# Mutating a minibinder against a Pseudovibrio phosphatase family protein

The target is a low molecular weight phosphatase family protein from Pseudovibrio.

Target sequence: MQATNLLFVCQTNAFLSLLAEAYCNSIAGPEIRAFSAGPAPASAISKSAKKILFEQGLSEAGLEPKSWDIFALPHAPQPDFLVTLQITNEILLQPNWQVAPKVVHWQLNLNQFDGGSKMTKANATKLFNYISATIDRSLAAGFFSNYMARPPFDLKNIA

Starting binder, 74 residues: SLEELRRKEKVRHLLKYLHKFLKEEAKDYPSREKYRKMFDRESKKLMKKLSVEFDLSLEVVEEIFEEAYEEVFG

Modelled complex:
């Protein structure tokens, strides 16, 4: 049974999508594998993300900003789901995927969490709690599991 | 040219992370020899594809590929 690949995307892949990757992998069974990326990757993981990872007991190993173009390469992990976090549906320049993933939009209302202030430790924690709870609910509901019950015509045969 | 440098850096970024993913996958292979055979065959195909896609000579792409490999596996 092949794992379902989730690709969490935000603009810079320096905070929320990295946290989603780390959290999802920490609680998902072997049937789900999470990755993260962005169209405009930052040079480094944000300090806020590092603090959250440390406080939550999540490993920072292997978590760094990276371009979503990587996941369009033929030998990279192929995403089954593209989960967009804070990026609008109107982003038209997706990579040319080998096999188009299903797109899921978890649009976060930054005004609800930002309140017009700088990213504070409290706001970063609220965003993490929101994304972790959303991941929990989605996994519990079997939202991603339907695609593992019957594999597609084998991706190896398509390649 | 400056545009050529930008294309080289994009290829370098992609190959660096591809090697990182492959390094993790290699831990699951039953032997180093089986991994090496897959890696050698598939990397040649990939370098040809990147050469065409990014309008860079195959020699330049191969050079970037080896540099990224050494950075990750070295």
């Amino acid at each position: 049974m092949q794992a379902t690949n989730l690709l969490f995307v935000c603009q810079t892949n320096a905070f929320l999508s990295l946290l989603a990757e780390a959290y999802c992998n920490s609680i998902a069974g072997p049937e789900i594998r999470a990755f993260s990326a962005g169209p405009a990757p930052a040079s480094a993981i944000s300090k806020s993300a590092k603090k959250i990872l440390f406080e939550q007991g999540l490993s920072e190993a292997g978590l760094e900003p990276k371009s979503w173009d990587i996941f369009a390469l033929p030998h990279a992990p192929q995403p089954d789901f593209l989960v967009t976090l804070q990026i609008t549906n109107e982003i038209l320049l997706q990579p040319n995927w080998q096999v188009a993933p299903k797109v899921v939009h978890w649009q976060l209302n930054l005004n609800q969490f930002d309140g017009g202030s700088k990213m504070t430790k409290a706001n970063a924690t609220k965003l993490f709690n929101y994304i972790s709870a959303t991941i929990d609910r989605s996994l519990a509901a079997g939202f991603f599991s339907n695609y593992m019950a019957r594999p597609p015509f084998d991706l190896k045969n398509i390649a | 040219s400056l545009e050529e440098l930008r294309r080289k850096e994009k290829v370098r970024h992609l190959l660096k992370y591809l090697h990182k993913f492959l390094k993790e996958e290699a831990k699951d292979y039953p032997s180093r020899e089986k991994y090496r055979k897959m890696f050698d065959r598939e990397s040649k195909k990939l370098m040809k594809k990147l050469s065409v896609e990014f309008d860079l000579s195959l020699e330049v792409v191969e050079e970037i590929f080896e540099e990224a490999y050494e950075e990750v596996f070295g």

Nothing here is measured experimentally: all structures and effects on binding are computational predictions.

1. Is a colleague right to expect that Y17H with E42D binds more poorly than the starting design? No, predicted binding is far stronger, and this candidate becomes the incumbent. In the binder's first helix, His17 lies against the target's Glu64, Lys66 and Ile70 as Tyr17 did, but without the hydrogen bond to Glu64. In the second helix, Asp42 keeps the hydrogen bond that Glu42 made to the target's His75. Shorter side chains may fit these sites better, though no new contact explains the gain and neither mutation can take the credit alone.

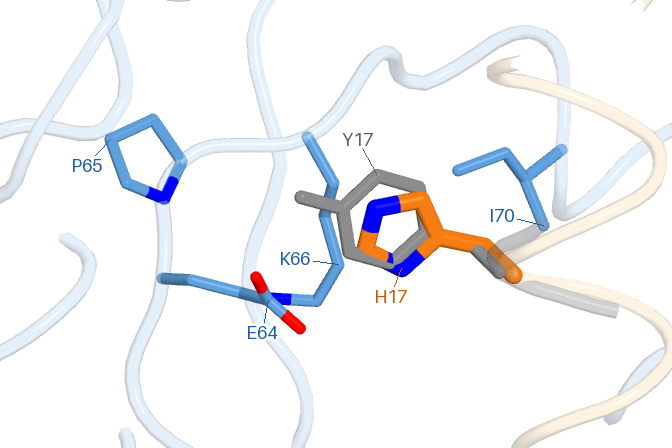
Y17H beside the target's Glu64, Pro65, Lys66 and Ile70, with the old side chain gray, the new one orange and target residues blue. Only one of the repeated predictions is pictured each time, with dashes for its possible hydrogen bonds; the text goes by what most predictions agree on, which may be fewer bonds.

2. Weaker or stronger: the incumbent with L14V, K34M and K49A? Much weaker, by prediction, with no reliable placement on the target. The binder's Leu14 rests against the target's Asp69 and Ile70, whereas the two lysines, both in the second helix, make no lasting contact. The likeliest cause is that valine, shorter and less suited to a helix, cannot fill the leucine's place.

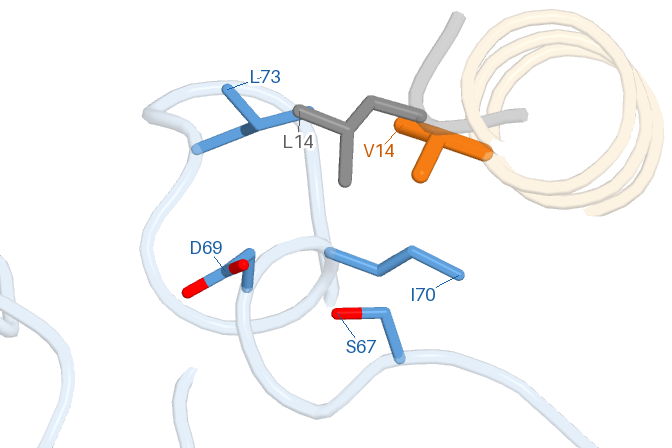
L14V with the target's Ser67, Asp69, Ile70 and Leu73.

3. Do L22E and A26L, both in the first helix, bring a gain in predicted affinity? No, they reduce it sharply. The binder's Leu22 leans on the target's His75, a contact that Glu22 gives up, while position 26 stays off the target with either side chain. A charge may be unwelcome where a nonpolar group sat, or the larger Leu26 may crowd the binder's own fold.

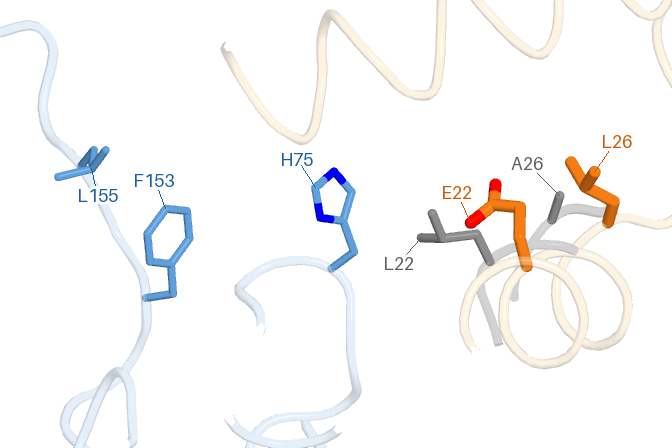
L22E and A26L with the target's His75, Phe153 and Leu155.

4. Is the combination of L18I, K27V and F39Y an upgrade? No, it is predicted to be a large downgrade, and the model cannot settle on a complex. In the incumbent, Leu18 nestles against the target's Leu73, His75 and Ala76, Phe39 meets His75 from the second helix, and Lys27 has no regular partner. Branching near the backbone at 18 or an added hydroxyl at 39 could each spoil the fit around this target loop.

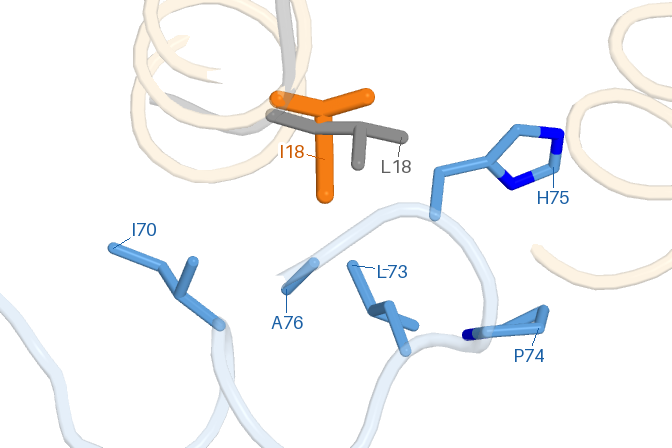
L18I with the target's Ile70, Leu73, Pro74, His75 and Ala76.

5. In the model, do L14A and F21R tighten or loosen the complex? They loosen it greatly, leaving no dependable binding position. The binder's Phe21 sits in a largely hydrophobic patch formed by the target's Phe35, Ile70, Phe71 and Pro77, with Lys66 alongside. Arginine would bring a charge into that patch, while alanine at 14 would remove most of the side chain covering the target's Asp69 and Ile70. Either could account for the loss.

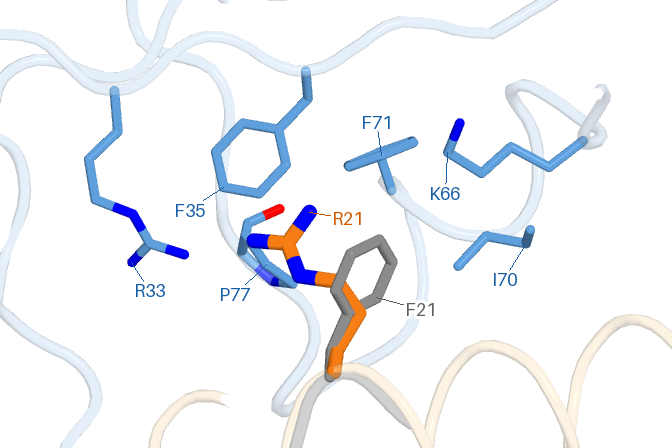
F21R, laid onto the earlier design's pose, with the target's Arg33, Phe35, Lys66, Ile70, Phe71 and Pro77.

6. Would you agree that K8A with K16Y should bind more poorly than the incumbent? No, it is predicted to bind more strongly, and it takes over as incumbent. Neither of these first-helix lysines holds on to the target. Ala8 does not either, and Tyr16 only grazes the target's Glu64. The contacts explain little, although alanine's preference for helices or the reduced positive charge might help.

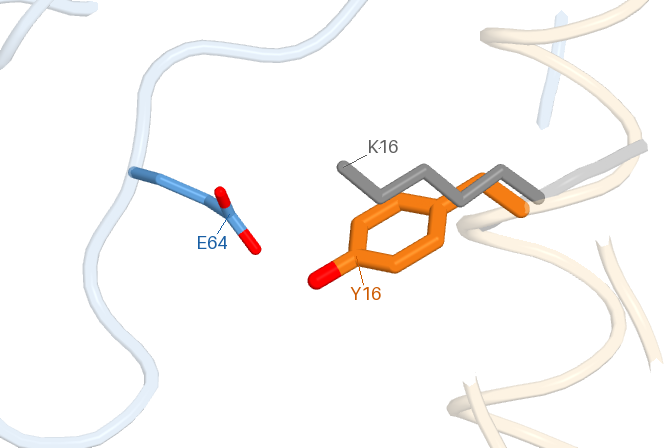
K16Y near the target's Glu64.

7. With L22N, F39L and L50I, is the binder weaker or stronger? Far weaker in the prediction. The binder's Leu22 and Phe39 both press on the target's His75, but Asn22 scarcely reaches it and Leu39 loses it. Ile50 drops the faint contact that Leu50 had with the target's Leu73, and the salt bridge from the binder's Glu25 to the target's Arg33 also disappears. Together these changes suggest that His75 benefits from nonpolar cover.

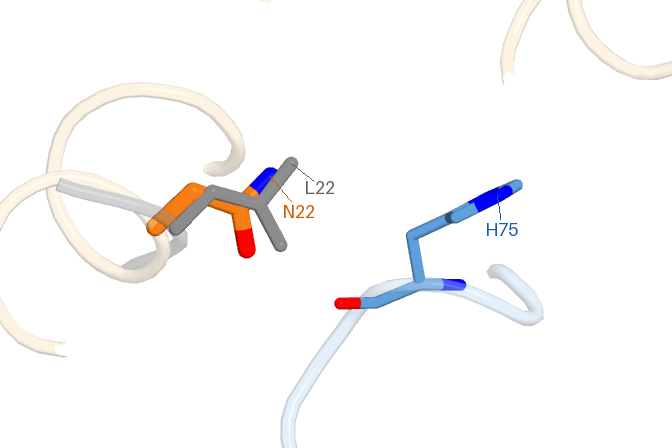
L22N near the target's His75.

8. Is F21Q with D42Q a gain-of-affinity pair? No, computed affinity drops steeply, and the binder's placement becomes uncertain. Glutamine at 21 offers a polar amide where an aromatic ring met the target's Phe35, Ile70, Phe71 and Pro77. At 42 it replaces the short, charged partner of the target's His75 with a longer, neutral one. Two separate parts of the interface change at once, so the blame cannot be divided.

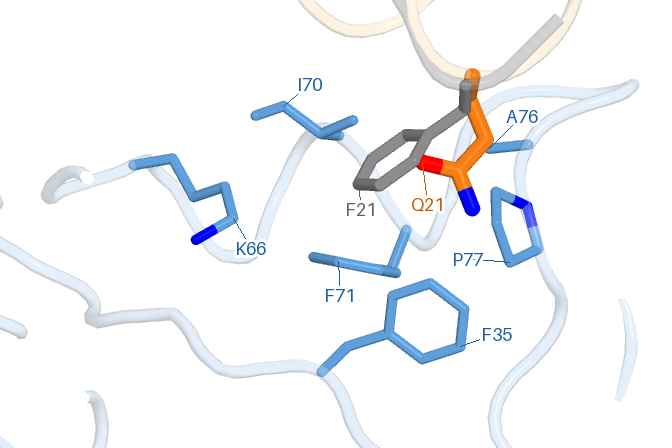
F21Q, laid onto the earlier design's pose, with the target's Phe35, Lys66, Ile70, Phe71, Ala76 and Pro77.

9. Do L14M, K20M and F21Y amount to an upgrade? No, the prediction is a major downgrade. Met14 keeps the leucine's contacts and adds the target's Leu73, and the binder's His17 gains a hydrogen bond to the target's Glu64. However, uncharged Met20 loses the salt bridge to Glu64, Tyr21 slips away from the target's Lys66 and Ile70, and the binder's His13 no longer hydrogen bonds to the backbone of the target's Ser67. The new contacts apparently cannot make up for the lost ones.

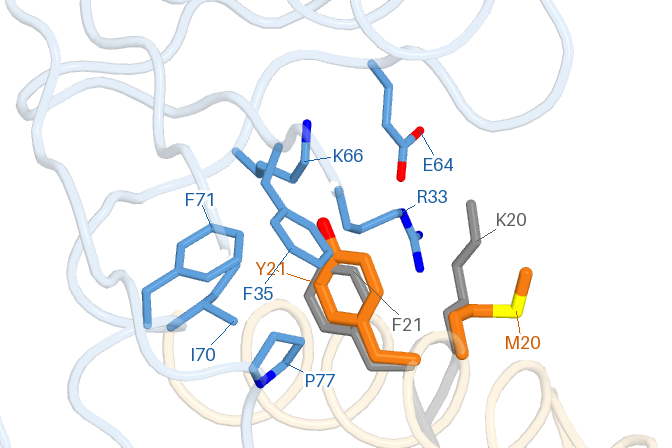
F21Y and K20M with the target's Arg33, Phe35, Glu64, Lys66, Ile70, Phe71 and Pro77.

10. Is the modelled complex tighter or looser with L14A and L46I? Much looser, and no trustworthy arrangement emerges. Alanine is probably too small to reach the target's Asp69 and Ile70 as Leu14 does. In the second helix, Leu46 rests on the target's Pro74, and isoleucine would present a different shape there. Every replacement of Leu14 so far belongs to a losing candidate, though always alongside other mutations.

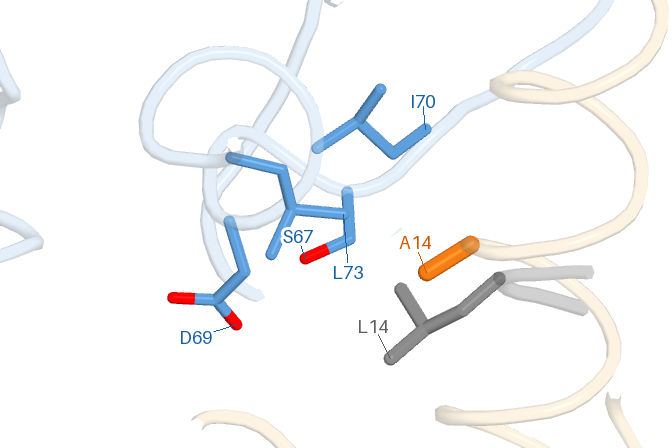
L14A with the target's Ser67, Asp69, Ile70 and Leu73.

11. A colleague expects H17R with D42E to bind more poorly than the incumbent; is that so? Yes, predicted binding is far poorer, with no convincing docked structure. Arginine is longer than His17, which fits against the target's Glu64, Lys66 and Ile70, and it would put a positive charge near Lys66. Glutamate restores the starting residue opposite the target's His75. As in candidate 1, the compact pair fares better, but the two positions remain unseparated.

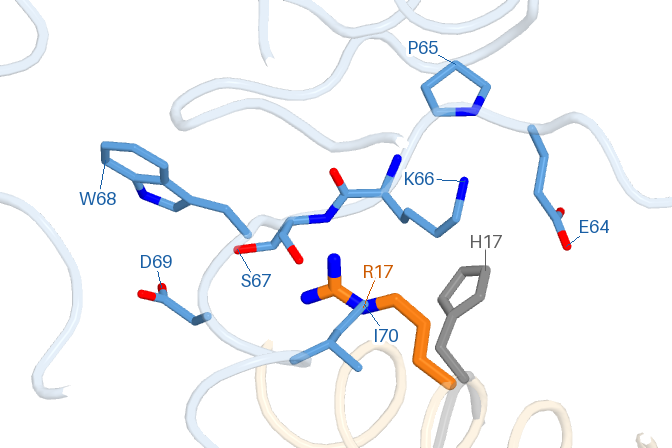
H17R, laid onto the earlier design's pose, with target residues including Glu64, Lys66, Ser67 and Ile70.

12. Weaker or stronger with H17S and K20N? Much weaker, the model predicts, and it cannot place the binder with confidence. Serine lacks the ring that His17 lays against the target's Glu64, Lys66 and Ile70, while asparagine has neither the reach nor the charge for Lys20's salt bridge to Glu64. Both mutations probably withdraw support from the same target loop, so smaller is not automatically better here.

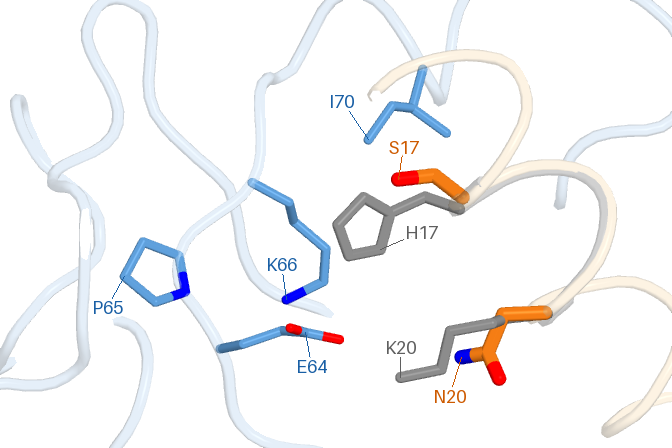
H17S and K20N, laid onto the earlier design's pose, with the target's Glu64, Pro65, Lys66 and Ile70.

13. Do H13N and D42H raise the predicted affinity? No, they lower it greatly, and the bound position is left in doubt. The binder's His13 lies along the target's Lys66 and Ser67 and hydrogen bonds to the Ser67 backbone, which the smaller asparagine may not manage. Histidine at 42 would face the target's His75 with a bulky ring in place of a small carboxylate, plausibly disrupting that hydrogen bond too.

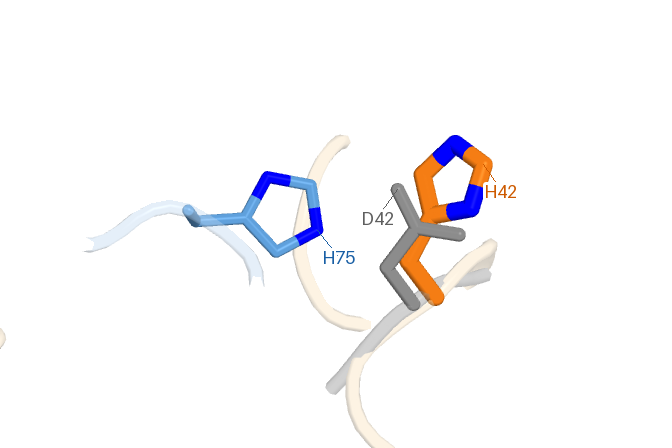
D42H, laid onto the earlier design's pose, with the target's His75.

14. Is the set L22V, R36L and M47Q an upgrade? Yes, a predicted upgrade, and the candidate becomes the incumbent. Val22 only brushes the target's His75, where Leu22 sat firmly, and positions 36 and 47 in the second helix stay clear of the target before and after. These contacts do not explain the gain. They do suggest that close packing from position 22 is dispensable, so the losses in candidates 3 and 7 may reflect its polarity or the accompanying mutations.

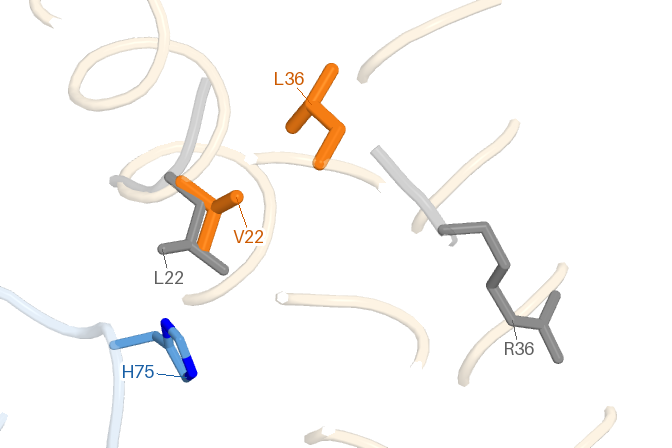
L22V and R36L near the target's His75, with the old binder laid onto the new pose.

15. Do H19L, K49Q and F54H tighten or loosen the computed complex? They tighten it, and this candidate is the new incumbent. Position 19 in the first helix and positions 49 and 54 in the second make no sustained contact with the target, in either version. Elsewhere, the binder's Met38 now settles against the target's His75. A small adjustment of the two helices could be responsible, but no single mutation can be credited.

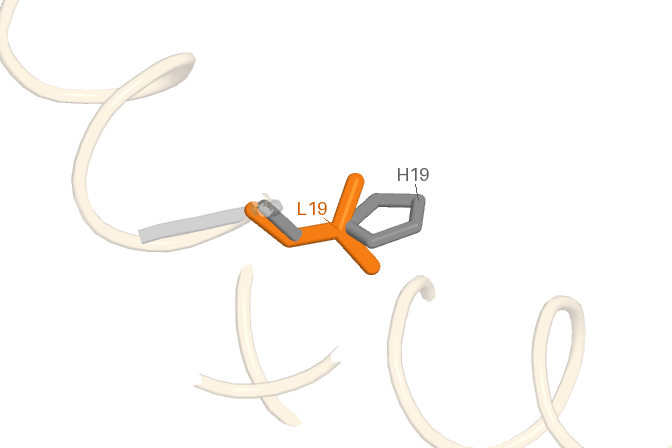
H19L, with no target residue close enough to be drawn.

16. Is it fair to expect poorer binding from F21Q, V22A and Y35N? Yes, predicted binding is far poorer, and no reliable complex is found. The binder's Val22 and Tyr35 touch the target's His75 only lightly, whereas its Phe21 engages the target's Phe35, Ile70, Phe71 and Pro77. Losing that ring is the likeliest cause, in keeping with candidate 8, although the smaller residues at 22 and 35 could also weaken the fold.

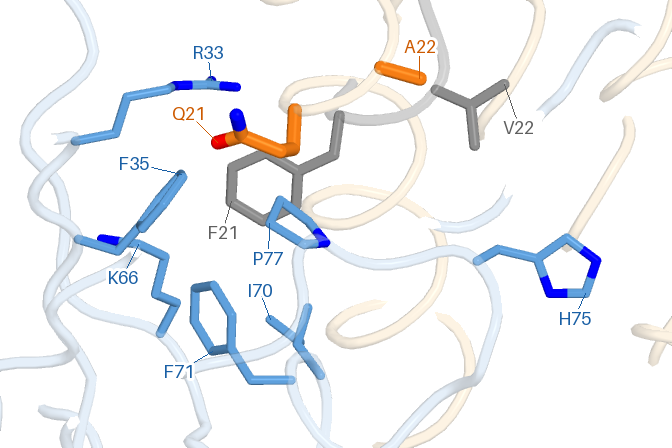
F21Q and V22A with the target's Arg33, Phe35, Lys66, Ile70, Phe71, His75 and Pro77.

17. Weaker or stronger: the incumbent with H13R, Y16R and H17R? Far weaker, by prediction. Arg17 keeps the histidine's contacts and forms a salt bridge with the target's Glu64, but the binder's Lys20 loses its own bridge to that residue. Arg13 abandons the target's Lys66 and Ser67, including the backbone hydrogen bond, and Arg16 lacks Tyr16's light touch on Glu64. The binder's Lys10 and Met38 also part from the target's Asp69 and His75, respectively. Clustered positive charges may repel one another and the target's Lys66.

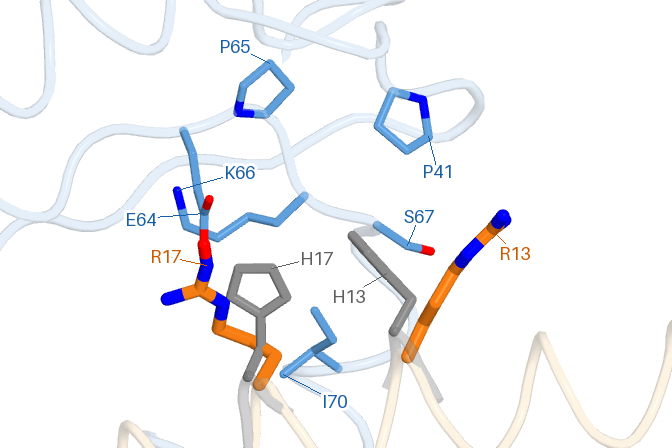
H17R and H13R with the target's Pro41, Glu64, Pro65, Lys66, Ser67 and Ile70.

The best design overall is candidate 15, which is predicted to bind far better than the start and has a confidently modelled interface. It carries Y17H, E42D, K8A, K16Y, L22V, R36L, M47Q, H19L, K49Q and F54H.

Final binder: SLEELRRAEKVRHLLYHLLKFVKEEAKDYPSREKYLKMFDRDSKKLQKQLSVEHDLSLEVVEEIFEEAYEEVFG

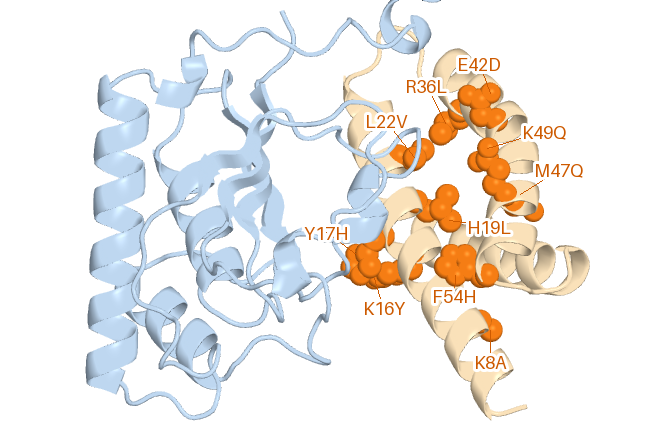
The whole final complex, with the target pale blue, the binder pale orange and side chains that differ from the start as orange spheres.

What does this target want from a binder? The predictions favor a hydrophobic strip on the first helix: Phe21 for the target's Phe35, Ile70, Phe71 and Pro77, Leu14 for its Asp69 and Ile70, and Leu18 for its Leu73, His75 and Ala76. Beside the strip they favor compact rings, His13 and His17, along the target's Glu64 to Ser67 loop. In the final model, salt bridges border this core, joining the binder's Lys10, Lys20 and Glu25 to the target's Asp69, Glu64 and Arg33, respectively, and the binder's Tyr29 rests on the target's Leu155.

On the second helix, the favored arrangement is a short acid, Asp42, hydrogen bonded to the target's His75, with nonpolar Met38 and Phe39 around that ring and Leu46 on the target's Pro74.

The predictions argue against polar or charged replacements for the binder's Phe21, shrinking or reshaping its interface leucines, neutralizing Lys20, lengthening Asp42, and crowding arginines into positions 13 to 17. Since every candidate combines mutations, these preferences are inferred and none is isolated. After the changes at 17 and 42, the predicted gains come from keeping the central contacts and varying positions at or beyond the edge of the interface.